# Substitutions in a nanobody directed at a DUF4124 protein

The starting design was a 117-residue nanobody (VHH), modelled against a largely helical surface of a DUF4124 domain-containing protein from Xanthomonadales.

Target sequence: MQTLFAIALALNVSLPGATYKCRDAQGNWTAQACISAAPLPESDYIRQQRLRQAVYKQRRDVRDRLSMYCFRQDTRGSLYDCVDQQMLAYDIINQLAKQLGPISPNSAKLAGCMAENLDARSQATDYRRTMECYFLR

Starting nanobody: QVQLVESGGGLVQAGGSLRLSCAASGINVSASTVAWYRQDPGKQRALVARILLNGGTIYDDSVKGRFTISRDNAKNTVHLQMNSLKPEDTAVYYCNASYLFEVEEYWGQGTQVTVSS

Predicted structure:
Amino acid sequence: MQTLFAIALALNVSLPGATYKCRDAQGNWTAQACISAAPLPESDYIRQQRLRQAVYKQRRDVRDRLSMYCFRQDTRGSLYDCVDQQMLAYDIINQLAKQLGPISPNSAKLAGCMAENLDARSQATDYRRTMECYFLR
Amino acid sequence: QVQLVESGGGLVQAGGSLRLSCAASGINVSASTVAWYRQDPGKQRALVARILLNGGTIYDDSVKGRFTISRDNAKNTVHLQMNSLKPEDTAVYYCNASYLFEVEEYWGQGTQVTVSS
């Protein structure tokens, strides 16, 4: 946990539960209000609510798969310790993916590391091993 | 800025083949889940085929064995090979992509496929 926490601080990773934010003209996340001059505020509002709900559902689904993975892989400590460490790594890697952006060559490296560490039984990615693959290779 | 541009649609006789292409810019298809959807008039878009980060594929039951999704990372392009086409395959086909874990999706403008009897 402490090593993952230090990596999160170095990457300026937002912890779970962060409020939704808008992108600015450069595509960076910002706390600034999402002011639109267009006559579509309600469809944009509905879209943003749907995206927020999708993020919560995705995170819950990831945790559920990791619970199955950790149950079968429990070699040290409790199931909750394994799941908590994997969820922290997931959040760090999720934020790393956002910082890299969709055209960086390093996004392809990260995707490759994730694919290498997919467990077929649980359909979970081992995010700790993904971090080792990305940062140490 | 992400752009997806579909091509390869058109008119074809039943039993024929088409190859749809989705050229991506602003997003690495090697780091994305990419899919083809179809839309019939007055209906919601429906999944046709998806290719996952690990190369795994998912197909709608109605197209299994006839359609093949593939990825060309060097050209940053995804393809849908459509064989043994039926009039029921007539629709607008859309490319869809999502980068890694992001829930934000990107869509192309669509390409018309028309299969005549």

Numbering is sequential along each chain and follows no antibody scheme. The nanobody's CDR3 loop made most of the contacts: Tyr99, Leu100, Phe101 and Val103 lay against the target's helices, and Glu104 formed a salt bridge with target Arg47. CDR1 met the target loop around Pro102, while CDR2 reached target Leu118. Nothing was assayed; all structures and effects on binding were predicted by a model.

Each mutant was compared with its parent, the best design up to that point.

## 1. Y99Q

Binder Tyr99 hydrogen-bonded to the backbone of target Ala97 and Gly101 and packed against both, along with Pro102 and Ser107. With Y99Q in place, the nanobody was predicted to bind far more loosely, and Tyr99 was retained. No reliable pose emerged. Glutamine can form hydrogen bonds, but probably lacked the ring's reach and packing surface.

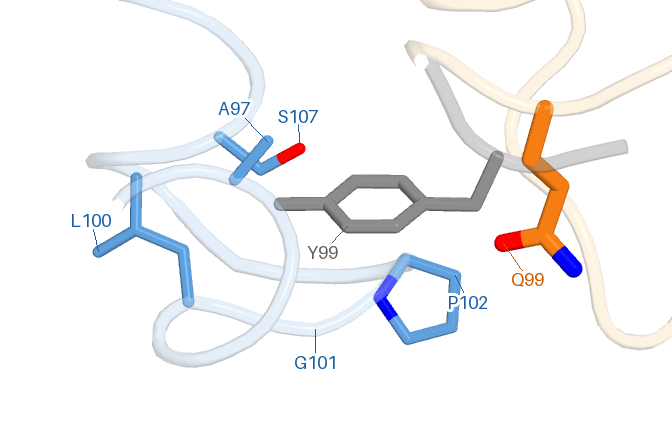
Y99Q, with the old side chain in gray, the new one in orange, and target Ala97, Leu100, Gly101, Pro102 and Ser107 in blue. The close-ups each come from a single predicted structure, whose polar contacts are dashed; the text counts only contacts that most of the models share.

## 2. L100G

Binder Leu100 rested on target Ala97, Leu110 and Ala111. In the L100G mutant, predicted recognition of the target was much poorer, so the parent stood. The nanobody could not be placed with confidence. Removing the side chain likely left this hydrophobic patch uncovered and loosened CDR3.

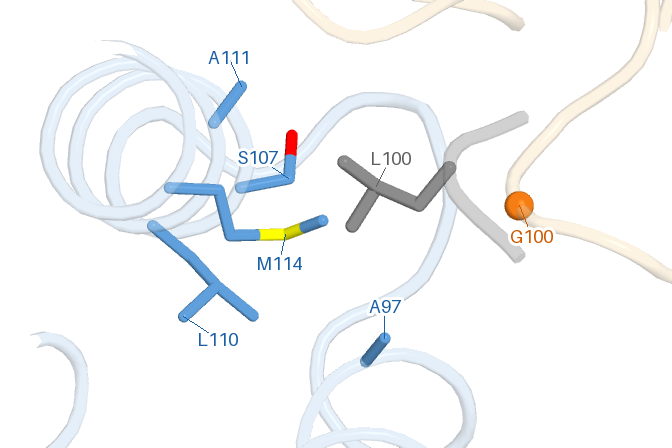
L100G laid onto the parent's pose, with target Ala97, Ser107, Leu110, Ala111 and Met114.

## 3. I27M

Ile27 in CDR1 leaned against target Pro102. Modelled in complex, I27M seemed no different as a binder and was not kept. Methionine made the same contact, suggesting that the proline ring did not require a branched partner.

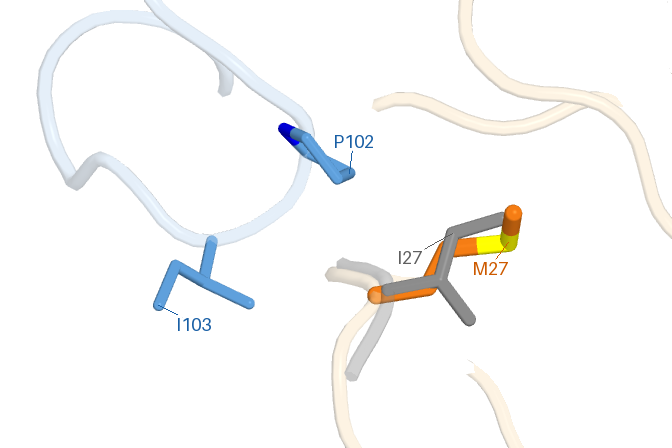
I27M beside target Pro102 and Ile103, with the parent laid onto the new pose.

## 4. G26D

Binder Gly26 only grazed target Pro102 and Ile103. Once G26D was introduced, the nanobody was expected to bind about as before, and glycine stayed. Aspartate remained equally peripheral, apparently finding no partner for its charge.

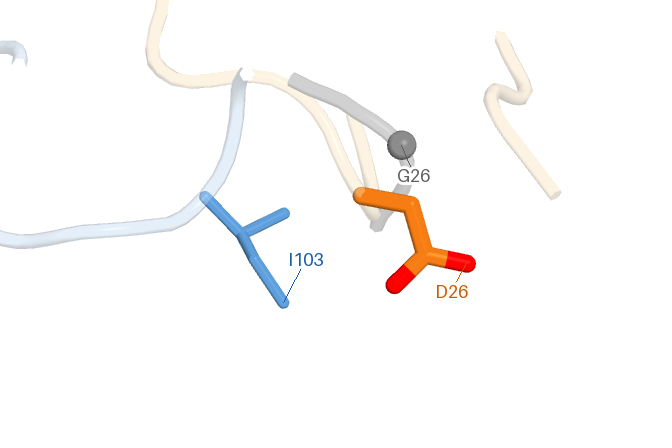
G26D with target Ile103.

## 5. E102D

Glu102 in CDR3 made marginal contact with target Lys98. In the E102D mutant, computed recognition was better, and it became the parent. Aspartate kept the negative charge on a shorter side chain but had no persistent target contact, so the contacts did not explain the gain.

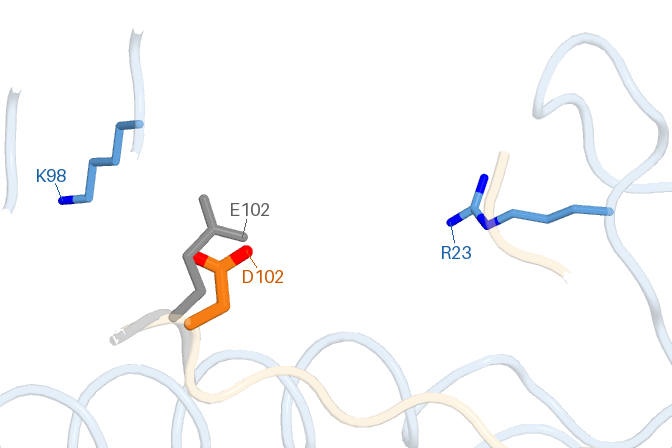
E102D with target Arg23 and Lys98.

## 6. Y99R

Binder Tyr99 still lay against target Ala97, Gly101, Pro102 and Ser107, hydrogen-bonding to the backbone of the first two. The modelled Y99R mutant appeared to be a far weaker binder and was discarded. Its pose was uncertain. A flexible, charged side chain probably suited this site of small residues and backbone less than a rigid aromatic ring.

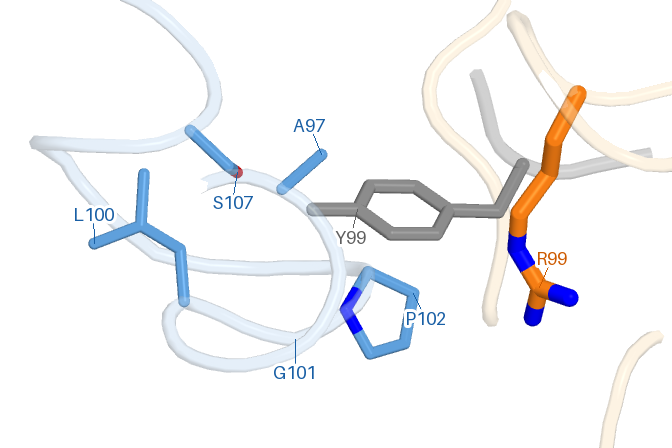
Y99R with target Ala97, Leu100, Gly101, Pro102 and Ser107.

## 7. N28P

Binder Asn28 shared a backbone-to-backbone hydrogen bond with target Pro102. It also hydrogen-bonded to target Ser107 and the backbone of Ile103 and Ser104, and packed against Ile103. With N28P, predicted binding was far looser, and the parent was unchanged. No dependable pose was found. Proline lacks the backbone NH needed for the bond to Pro102 and may also have distorted CDR1.

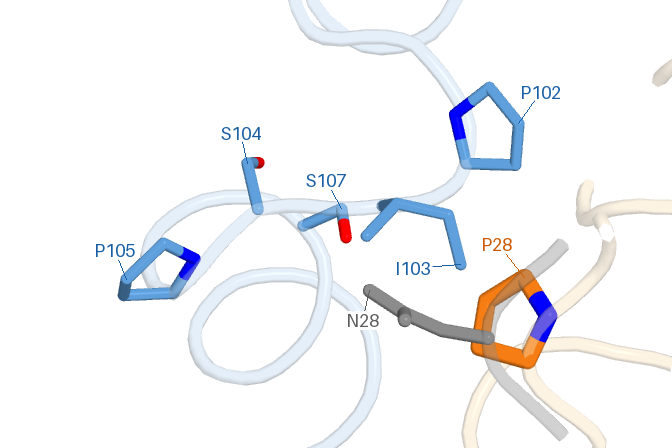
N28P with target Pro102, Ile103, Ser104, Pro105 and Ser107.

## 8. L100I

Binder Leu100 covered the helical patch of target Ala97, Leu110 and Ala111. In the L100I mutant, predicted recognition improved, and the substitution was carried forward with E102D. The pose shifted, and isoleucine kept these contacts while adding target Met114. Taken with the glycine result, this suggested that the patch favored hydrophobic bulk and that branching nearer the backbone fitted it better.

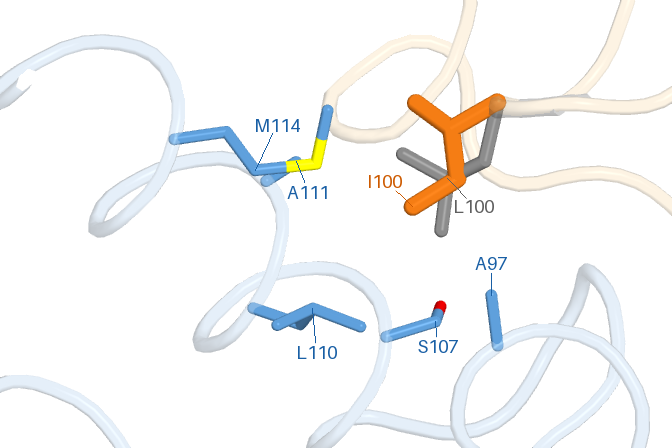
L100I with target Ala97, Ser107, Leu110, Ala111 and Met114.

## 9. Y99R in the E102D+L100I parent

In the new parent, Tyr99 retained its packing and its hydrogen bonds to target Ala97 and Gly101. Modelled in this background, Y99R again seemed a much weaker binder and was dropped. It again gave no trustworthy pose, implying that the neighboring substitution had not eased the dependence on tyrosine.

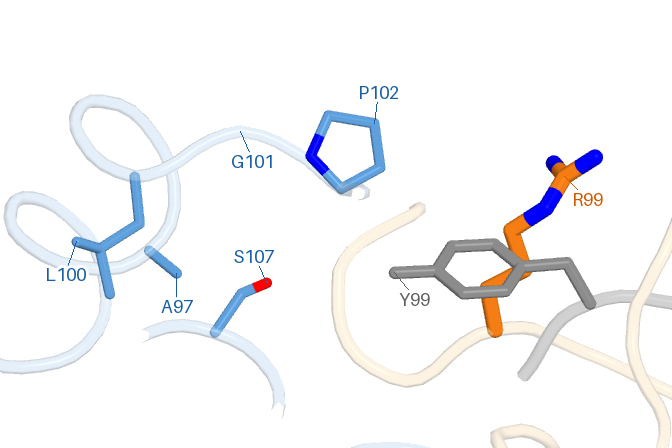
Y99R amid target Ala97, Leu100, Gly101, Pro102 and Ser107.

## 10. N28L

Binder Asn28 now hydrogen-bonded to the backbone of target Pro102, Ile103 and Ser104 and lay against Ile103. Once N28L was introduced, the nanobody was predicted to bind more tightly, making E102D+L100I+N28L the parent. Leucine kept the backbone bond to Pro102 and the packing against Ile103 but lost the other hydrogen bonds. Those were apparently dispensable: leucine offered Ile103 a nonpolar neighbor and, unlike proline, preserved the backbone NH.

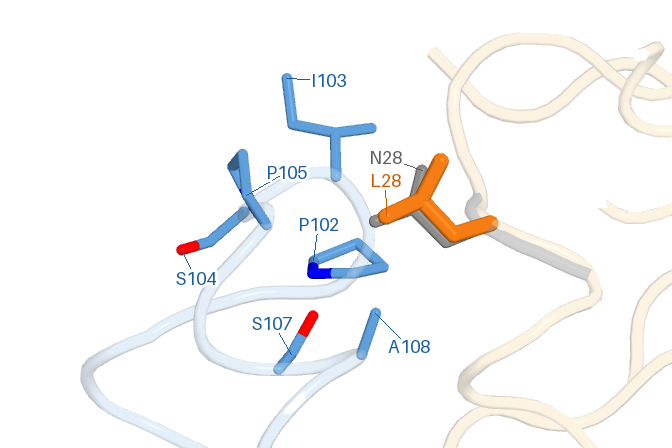
N28L with target Pro102, Ile103, Ser104, Pro105, Ser107 and Ala108.

## 11. N54S

Asn54 in CDR2 sat against target Ala115 and Leu118. In the N54S mutant, predicted recognition was essentially intact, and the parent stood. Serine only brushed those residues, and binder Ile100 lost contact with target Ala111 and Met114. Why these losses mattered so little was unclear.

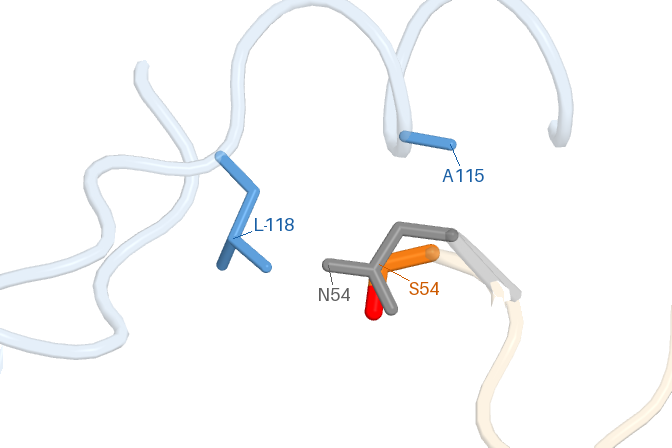
N54S with target Ala115 and Leu118.

## 12. G26I

Binder Gly26 remained at the fringe of target Pro102 and Ile103. Modelled with the target, G26I appeared to be a weaker binder and was set aside. Isoleucine scarcely engaged either residue. In CDR2, Leu53 lost contact with target Ala111 and Asn54 with target Leu118, while binder Val103 gained contact with target Gln58. Since aspartate was tolerated, isoleucine's branched bulk was a likelier cause than the loss of glycine itself.

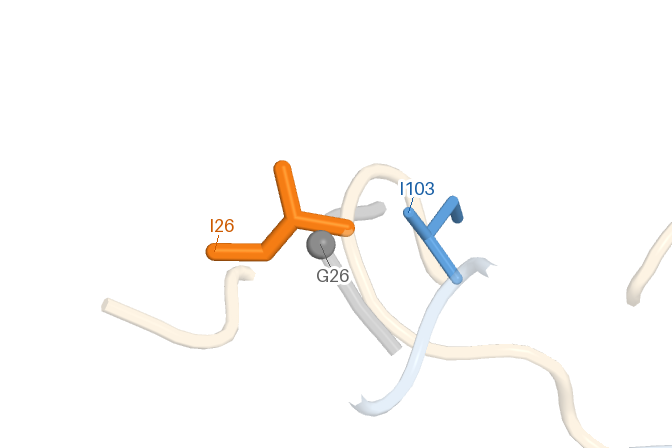
G26I near target Ile103, with the parent laid onto the new pose.

## 13. N54W

Binder Asn54 contacted target Ala115 and Leu118. With N54W, the nanobody was expected to bind more loosely, so asparagine stayed. Tryptophan touched the same residues, and binder Leu53 gained target Met114, but binder Ile100 lost target Ala111 and Met114. The serine mutant had shown the same Ile100 losses without penalty, so they could not alone explain the result; the large ring may have been hard to accommodate.

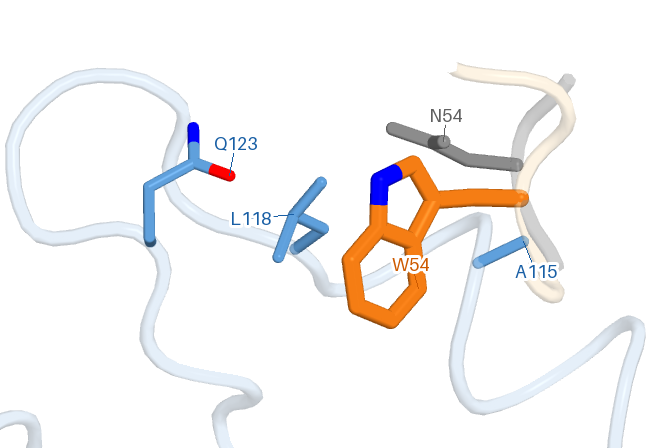
N54W with target Ala115, Leu118 and Gln123, the parent laid onto the new pose.

## 14. I27L

Binder Ile27 still rested on target Pro102. In the I27L mutant, computed recognition was about the same, and the substitution was not kept. Leucine only skimmed target Pro102 and Ile103. As with methionine, the exact shape of this hydrophobic side chain seemed unimportant.

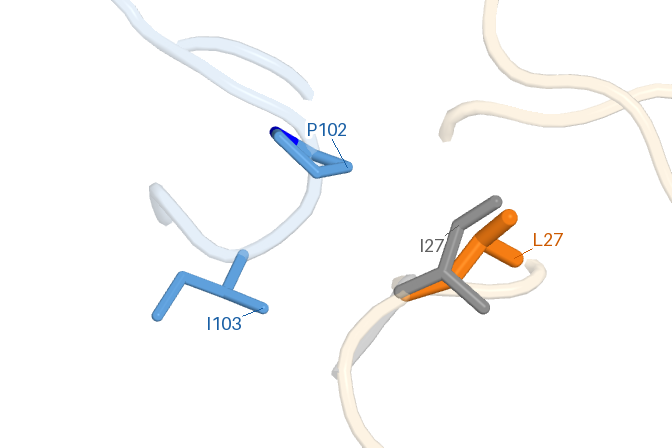
I27L with target Pro102 and Ile103.

## 15. V34M

Binder Val34 had no lasting contact with the target. The modelled V34M mutant seemed neither stronger nor weaker, and valine was retained. Methionine also made no stable contact, although binder Val103 gained one with target Gln58. The position was probably too far from the interface to matter much.

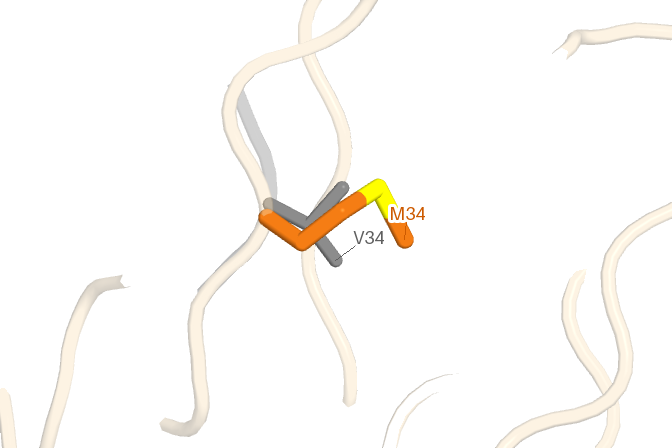
V34M, with no target residue near enough to be drawn.

## The final design

The best design was N28L+L100I+E102D. It was predicted to bind far better than the starting nanobody, and its interface was modelled with confidence.

Final sequence: QVQLVESGGGLVQAGGSLRLSCAASGILVSASTVAWYRQDPGKQRALVARILLNGGTIYDDSVKGRFTISRDNAKNTVHLQMNSLKPEDTAVYYCNASYIFDVEEYWGQGTQVTVSS

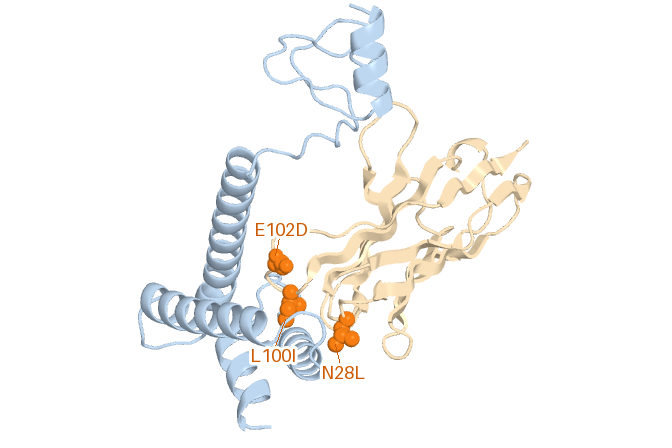
The final complex, with the target in pale blue, the nanobody in pale orange and the substituted side chains as orange spheres.

## What the predictions favored

The predictions favored an aromatic and hydrophobic CDR3 core. Binder position 99 called for tyrosine, which combined ring packing with hydrogen bonds to the target backbone. Position 100 called for a branched hydrophobic side chain, with isoleucine ahead of leucine. Binder Phe101 packed among target Tyr90, Ile93, Met114 and Tyr127, binder Val103 met target Ala54 and Val55, and binder Glu104 paired with target Arg47, though these positions were never varied.

In CDR1, position 28 did best with a free backbone NH for target Pro102 and a nonpolar side chain for target Ile103. Binder position 102 preferred aspartate to glutamate for unclear reasons, while positions 27 and 34 tolerated the hydrophobic exchanges tried.

The predictions argued most strongly against glutamine or arginine at binder position 99, glycine at 100 and proline at 28. They also disfavored isoleucine at 26 and tryptophan at 54, where small or polar residues were acceptable.